Shaping a nanobody interface against a bacterial SRPBCC protein

A glycine at the start of a strand, with no side chain to shield its backbone, marks the site considered here on a bacterial SRPBCC family protein. Around it lie strand and loop residues and a stretch of helix. The structures and the changes in binding described below were all predicted by computation, and none was measured.

Target sequence: MASIQKELIIEVDAGRVWSVLRDVAHVDRLFAGVLTGARLDGDVRTVTFANGLVVRERIIGIDDARQRVVYSVLDQPFQHHSASMHVLPEEGERCRFIWISDFLPNSLVEMVSPLVEDGARVMKQNLESGRTPPP

Starting nanobody sequence: EVQLVESGGGLVQAGGSLRLSCAASGFTSDNYQGYWYRQAPGKEREWVAAIFTNGNTVYADSVKGRFTISRDNSKNTVYLQMNSLKPEDTAVYYCNVQLILPDLRIEDYWGQGTQVTVSS

This is the structural model for those sequences.
């Protein structure tokens, strides 16, 4: 079973990070450098990656109390996909960001892992540089 | 009507090569993603390779370095070049094309499959 967990510290307070993250229609701003576009229609967003991949993601839930968003990629090549992004407060003006992706088939790890690594890197950079304006 | 027809399968000795073709008809857009899957007897279908709308490619670990996915948009055809074939590559190979429409709907099409048999 393929399961990817990425954890990192972001040098921005949790509330500000969550305000950007919960704005799911503009995920391409948060992940600028890896994503080049996003469009939300109802609860399904279509995202375009800089590498040319286009996927549709259903927004499963936005939990403001826990500061957690869950989404699922709808289309092939995934037989199953569920992912969550979760923001936890840390001391100071920082937070812990936890990104979990669970999917089938396992062979997709070669496609997904670089996207998660690059996504985490650019998201942290964008948030810490102030290039992700709040909604 | 969109149709996909796979061809190029057959029997080959271990270490040999085959080139699979997946010819698409019924659309004229370059805005599509191409995939190859395979299914061996008694096993689940597994993803093998992908080619994205800008031509970037990704491969499963089991075929990386031996297989190459490509496309020729003038022929509306997706290819899988399979080199250094092993008996464990024996399977029915399926082409999948995802057409991304201007309104961002994704239409998903499958071929019928082509048999590849690698003898030791």

Residues are numbered sequentially along each chain, not by an antibody scheme. In the starting model, the binder's CDR2 loop lay against that glycine, Gly52, and CDR3 reached the target's Arg39, Val54 and Arg56. Its framework met the target's Gln76–Pro77 loop and the helix around Leu108. Each variant was made from, and compared with, the working design, meaning the best so far. Mutations always refer to the binder, and the residues they touch belong to the target.

The first variant combined Tyr35→Trp in CDR1 with Asp103→Gly in CDR3. The tyrosine had rested on Pro77, while the aspartate only grazed Arg39. The pair came out ahead in the prediction and became the working design. Trp35 touched both Pro77 and Met111, although the binder's Phe52 and Val58 lost contact with that methionine, and Gly103 had no lasting partner. The larger ring plausibly suited the two nonpolar side chains, but its share of the gain could not be separated from the glycine's.

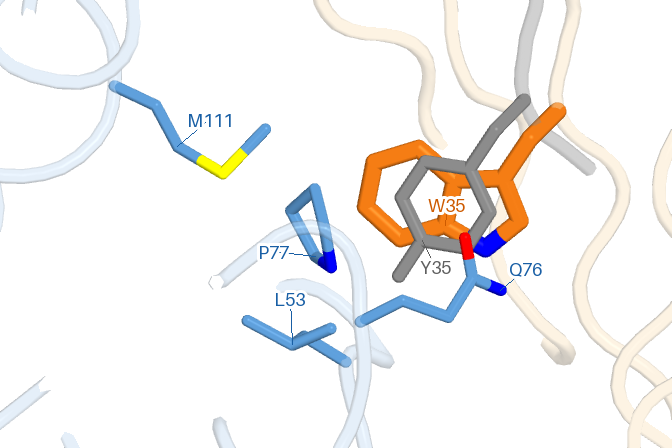
Tyr35→Trp near the target's Leu53, Gln76, Pro77 and Met111, with the old side chain gray, the new one orange and target residues blue. Only one of the repeated predictions is pictured each time, with dashes for its possible hydrogen bonds; the text counts only contacts that most of the models share.

Ile106→Glu replaced a CDR3 side chain that lay across Val54, Val55, Arg56 and Asp75. This variant was inferior by the score and was set aside. The glutamate formed a salt bridge with Arg56 but also came close to Asp75. Repulsion from that aspartate, with the cost of stripping water from a charge, probably outweighed the new ion pair.

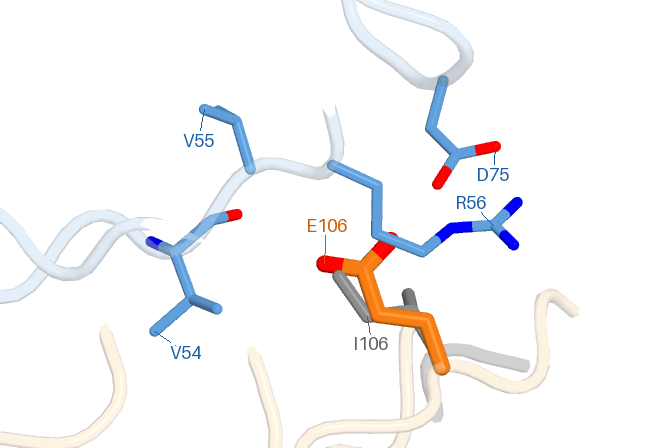
Ile106→Glu beside the target's Val54, Val55, Arg56 and Asp75.

Trp35→Tyr was next paired with Ile106→Val, changing the ring on Pro77 and Met111 and the isoleucine on the Val54–Arg56 strand. Together they were expected to hurt, and neither was kept. The binder shifted, leaving Tyr35 against Gln76 and Val106 against Arg56 alone. Losing the tryptophan's reach may have been responsible, though either mutation could have contributed.

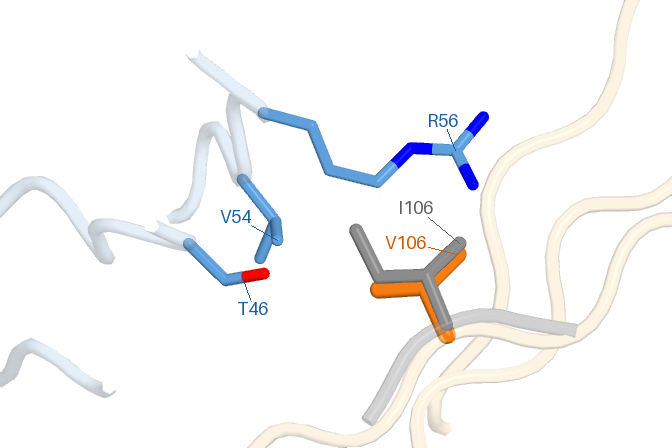
Ile106→Val near the target's Thr46, Val54 and Arg56, with the old binder laid onto the new pose.

Gln98→Arg and Gly103→Asp both fell in CDR3. The glutamine had leaned on Gln76 and hydrogen-bonded to its backbone, whereas the glycine had no steady contact. The mutations were predicted to be tolerated, with about the same result as the working design, which stayed in place. Arg98 kept the hydrogen bond and lay against Asp75, and the backbone of Asp103 bonded to Arg39. Neither formed a salt bridge, which may explain why the added charges brought no net benefit.

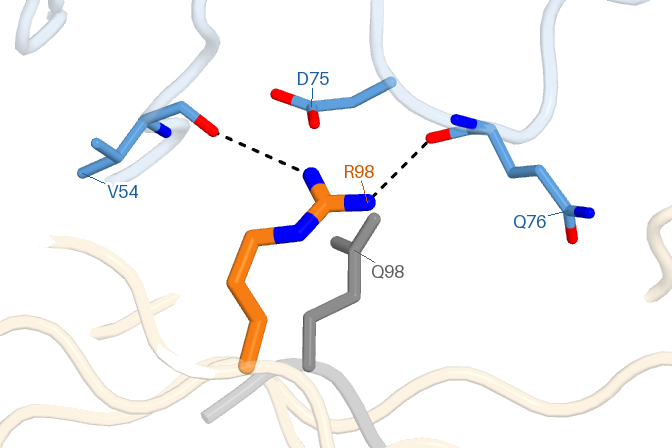
Gln98→Arg near the target's Val54, Asp75 and Gln76.

Another variant joined Asn54→Thr in CDR2 to Gln98→Met and Ile100→Leu in CDR3. Asn54 by now only brushed Ala50, Asn51 and Gly52, Gln98 was bonded to the Gln76 backbone, and Ile100 sat on Val54. The combination was predicted to be advantageous, and all three mutations entered the working design. Thr54 settled against Asn51 and Gly52 and hydrogen-bonded to the Asn51 backbone. Met98 traded its predecessor's hydrogen bond for contact with Asp75, and Leu100 remained on Val54. A closer fit of CDR2 was one possible reason, although no mutation was tested alone.

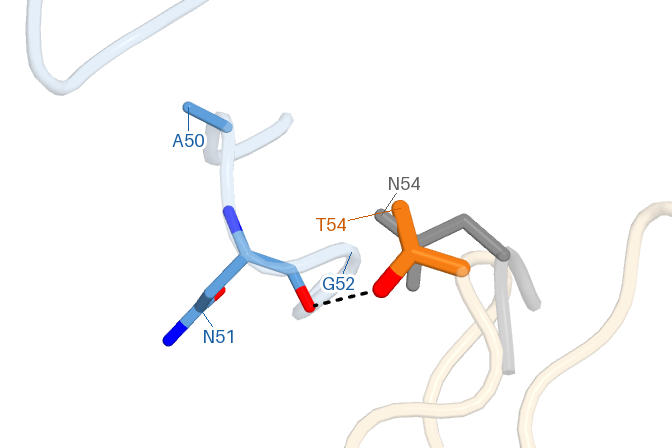
Asn54→Thr beside the target's Ala50, Asn51 and Gly52.

Trp35→Tyr, Met98→Val and Arg105→Phe were then introduced together. The tryptophan had spanned Pro77 and Met111, the methionine had touched Asp75, and the CDR3 arginine had no regular partner. The variant fell far behind in the prediction and was dropped. No reliable binding arrangement emerged, so the idea that shortening two contacting side chains undermined the interface remained conjecture.

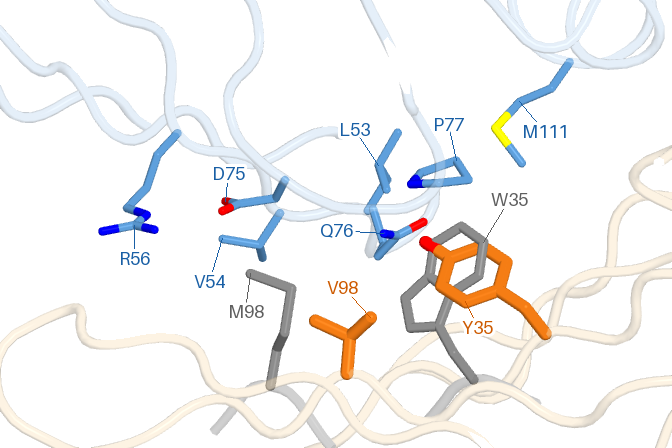
Trp35→Tyr and Met98→Val amid the target's Leu53, Val54, Arg56, Asp75, Gln76, Pro77 and Met111.

Asn56→Lys altered a CDR2 residue lying on Asn51, and Leu104→Gly removed a CDR3 side chain covering Gly37, Ala38, Arg39 and Thr46. This pair was predicted to be highly damaging and was discarded. Lys56 still touched Asn51, but Gly104 offered only a backbone hydrogen bond to Thr46. The binder's Thr53 also lost its backbone-to-backbone bond with Gly52. Uncovering the leucine's patch may have loosened the wider interface.

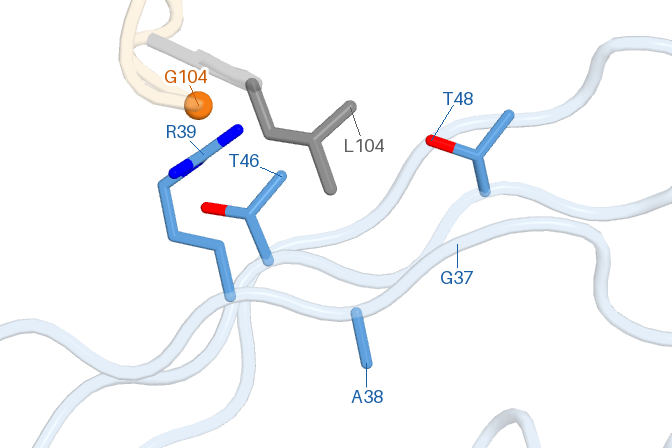
Leu104→Gly near the target's Gly37, Ala38, Arg39, Thr46 and Thr48.

Within CDR2, Thr54→Val was combined with Asn56→Ala. Both original residues touched Asn51, and the threonine also bonded to its backbone and lay on Gly52. The result was much inferior by the score, and the working design stood. The complex could not be modelled with confidence. Valine resembles threonine in shape but lacks its hydroxyl, and alanine lacks asparagine's amide, so the loop may have lost polar groups it needed.

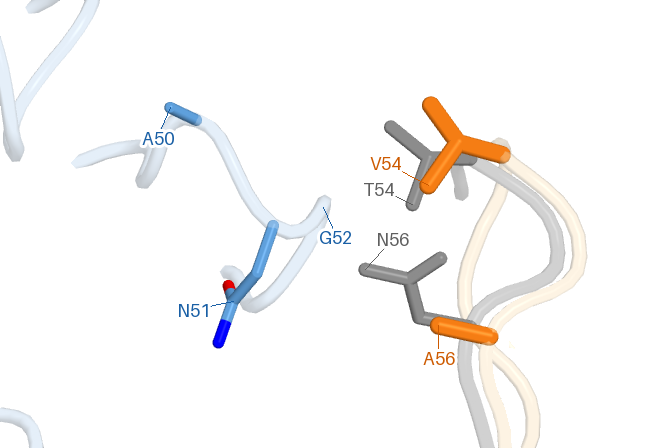
Thr54→Val and Asn56→Ala by the target's Ala50, Asn51 and Gly52, with the variant laid onto the earlier design's pose.

Trp35→Glu, Gly103→Glu and Ile106→Asp introduced three acidic groups. Trp35 had covered Pro77 and Met111, the Gly103 backbone had come to bond with Arg39, and Ile106 touched Thr46, Val54 and Arg56. These mutations were expected to hurt severely and went no further. No dependable placement was found. Putting carboxylates in place of two nonpolar contacts was a likely cause, despite the target's nearby arginines.

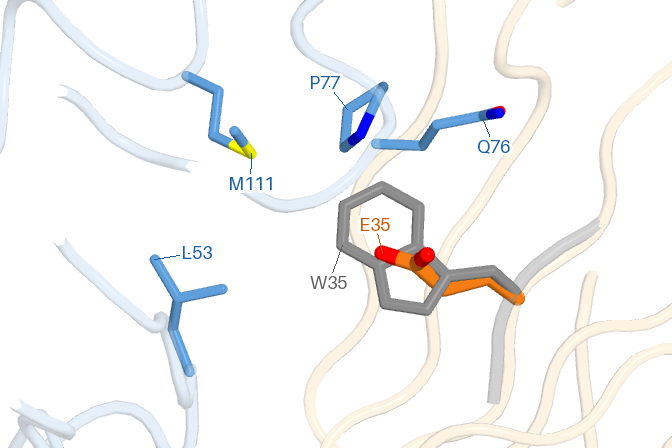
Trp35→Glu near the target's Leu53, Gln76, Pro77 and Met111, with the variant laid onto the earlier design's pose.

The next variant carried Asn56→His, Leu104→Gly and Arg105→Ser. Asn56 had rested on Asn51 and Leu104 on the Gly37–Arg39 stretch and Thr46, while Arg105 made no steady contact. It came out behind in the prediction and was not retained. His56 stayed on Asn51, Ser105 found no partner, and Gly104 bonded to Thr46 through its backbone. Again the binder's Thr53 lost its backbone pairing with Gly52. The same loss in both Gly104 variants suggested, without proving, that the leucine helped seat the binder.

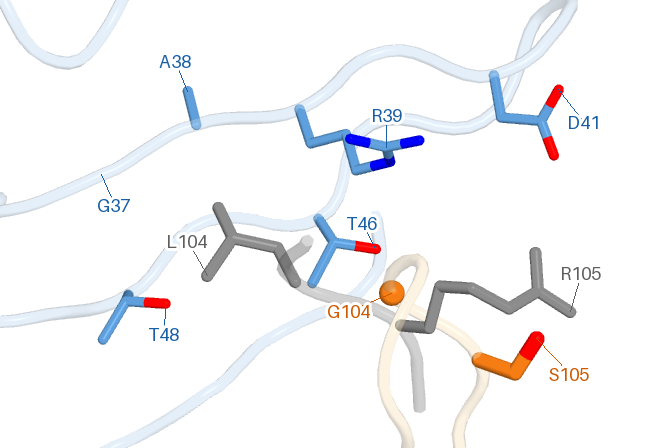
Leu104→Gly and Arg105→Ser near the target's Gly37, Ala38, Arg39, Asp41, Thr46 and Thr48.

Ile106→Val, made alone, trimmed one carbon from the side chain touching Thr46, Val54 and Arg56. It proved superior by the score and joined the working design. Val106 contacted only Arg56, while the binder's Leu100 gained contact with Thr48. The smaller side chain may have let CDR3 settle differently. Its earlier pairing with Trp35→Tyr had fared otherwise, pointing to the tyrosine or the different background as the difficulty there.

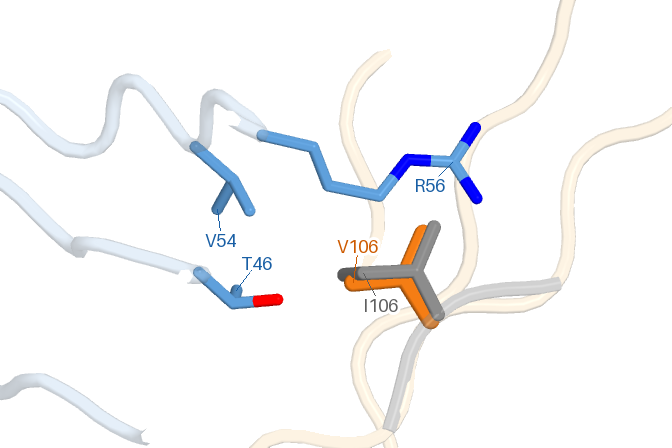
Ile106→Val beside the target's Thr46, Val54 and Arg56.

Thr54→His, Gly103→Gln and Val106→Gln enlarged three residues, which had touched Asn51 and Gly52, Arg39, and Arg56, respectively. The prediction put this variant far behind, and it was abandoned. It gave no trustworthy model of the complex. Crowding at closely fitted positions was possible, but there were no contacts to confirm it.

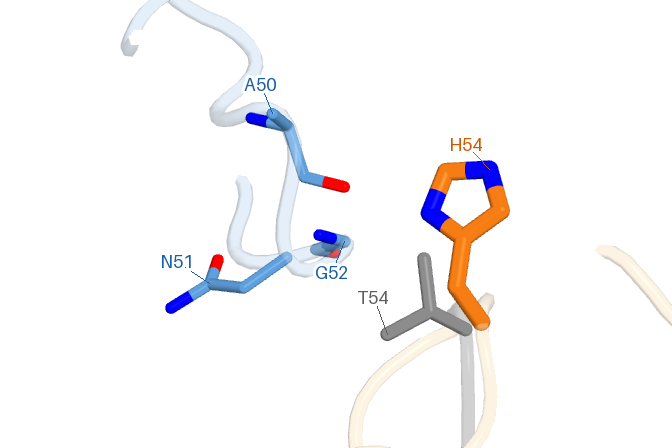
Thr54→His near the target's Ala50, Asn51 and Gly52.

Thr53→Ser in CDR2 was tested with Gly103→Ala. The threonine lay against Gly52 and made two hydrogen bonds to its backbone, one through its own backbone, while Gly103 bonded to Arg39. Small as they were, the mutations were predicted to be very damaging and were rejected. Ala103 preserved the bond to Arg39, but Ser53 scarcely reached Gly52, and the binder's Thr54 lost contact with it too. Threonine's methyl group may have held the loop in a shape suited to backbone pairing.

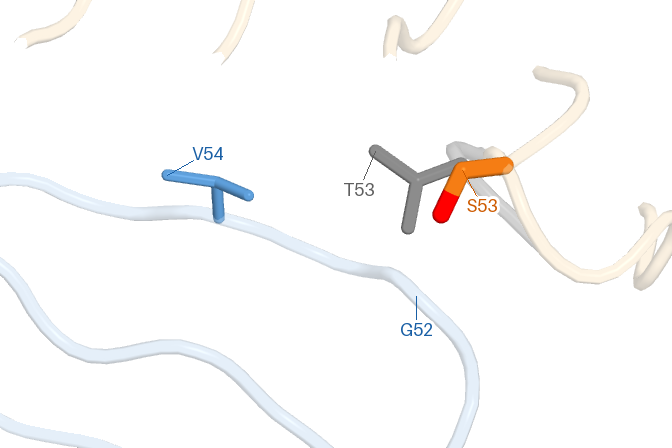
Thr53→Ser near the target's Gly52 and Val54.

Phe52→Arg and Thr53→Val changed adjacent CDR2 residues. The phenylalanine had covered Asn51, Gly52 and Leu53, and the threonine had bonded to Gly52. The pair was expected to hurt greatly and was not adopted. The binder could not be placed with any certainty. Exchanging a ring for a charge while removing a hydroxyl presumably disturbed both packing and hydrogen bonding.

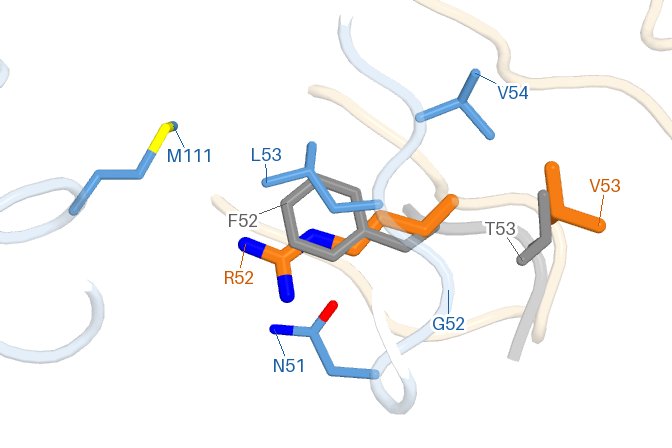
Phe52→Arg and Thr53→Val among the target's Asn51, Gly52, Leu53, Val54 and Met111.

Thr53→Ser was also combined with Leu104→Phe, altering the partner of Gly52 and the side chain over Gly37, Ala38 and Arg39. By the score this variant was markedly inferior, leaving the working design unchanged. Ser53 again hardly touched Gly52, and Phe104 lay on Arg39 and Thr46, away from Gly37 and Ala38. The repeated loss at Gly52 implicated the serine, though the larger ring may have added to the cost.

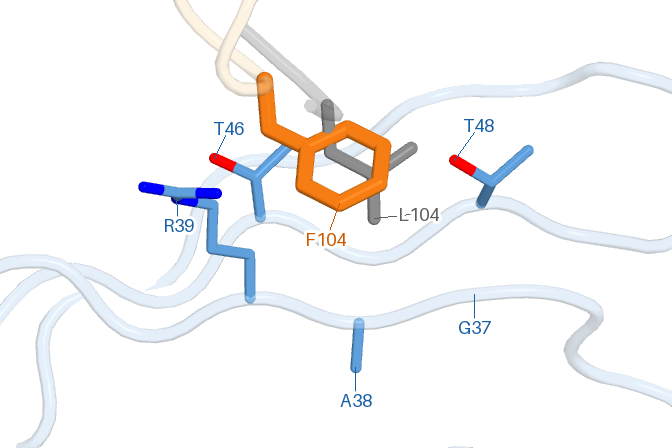
Leu104→Phe near the target's Gly37, Ala38, Arg39, Thr46 and Thr48.

Thr54→Asn, Met98→Gln and Val106→Ile restored three starting residues. Thr54 had engaged Asn51 and Gly52, Met98 had touched Val54 and Asp75, and Val106 had rested on Arg56. The reversal came out behind in the prediction and was not kept. The binder shifted, and Asn54 only skimmed Ala50, Asn51 and Gly52. Gln98 regained its bond to the Gln76 backbone, and Ile106 touched Arg56 and Asp75. This was consistent with the earlier gains, without showing which reversal mattered most.

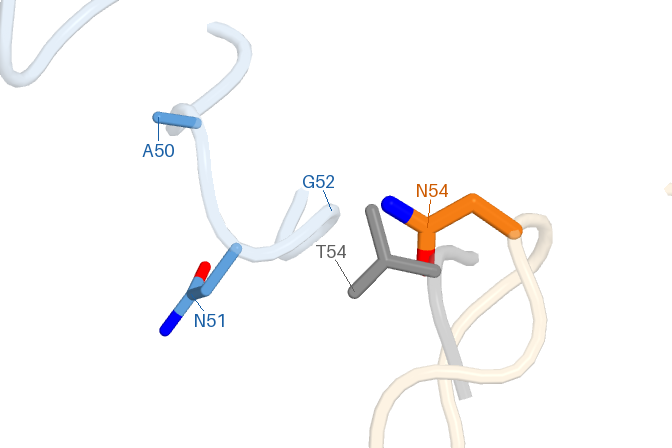
Thr54→Asn beside the target's Ala50, Asn51 and Gly52.

The best design overall therefore carried Tyr35→Trp, Asn54→Thr, Gln98→Met, Ile100→Leu, Asp103→Gly and Ile106→Val. It came out far ahead of the starting nanobody in the prediction, with a confidently modelled interface.

Final nanobody sequence: EVQLVESGGGLVQAGGSLRLSCAASGFTSDNYQGWWYRQAPGKEREWVAAIFTTGNTVYADSVKGRFTISRDNSKNTVYLQMNSLKPEDTAVYYCNVMLLLPGLRVEDYWGQGTQVTVSS

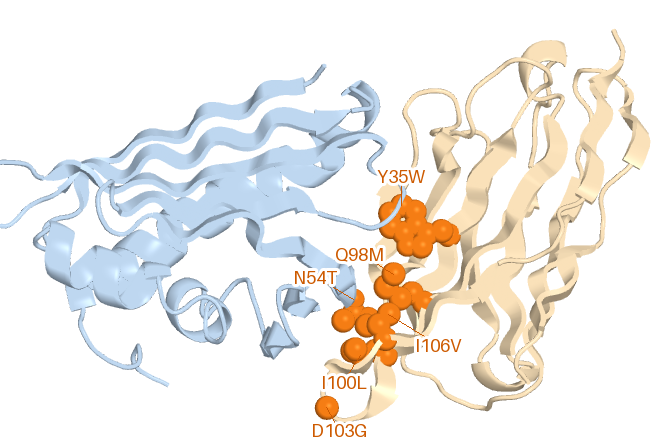
The whole final complex, with the target pale blue, the binder pale orange and side chains that differ from the start as orange spheres.

For this target, the predictions favored a CDR2 fitted closely to the backbone of Asn51 and Gly52, with an aromatic ring at binder position 52, threonines at 53 and 54, and asparagine at 56. They favored tryptophan at 35 to span the target's Pro77 and Met111. In CDR3 they preferred aliphatic side chains: Met98 on Val54 and Asp75, Leu100 on Thr48 and Val54, Leu104 over Gly37–Arg39, and a compact Val106 on Arg56. The binder's Gln33, Tyr37, Trp47 and Trp110 also supported the modelled interface but were never varied.

The predictions disfavored an acidic residue at binder position 106, where the target's Asp75 lay beside its Arg56. They also went against variants that shrank Trp35, removed the Leu104 side chain or replaced either CDR2 threonine. Only position 106 was changed in isolation, so the other preferences rested on combinations of mutations.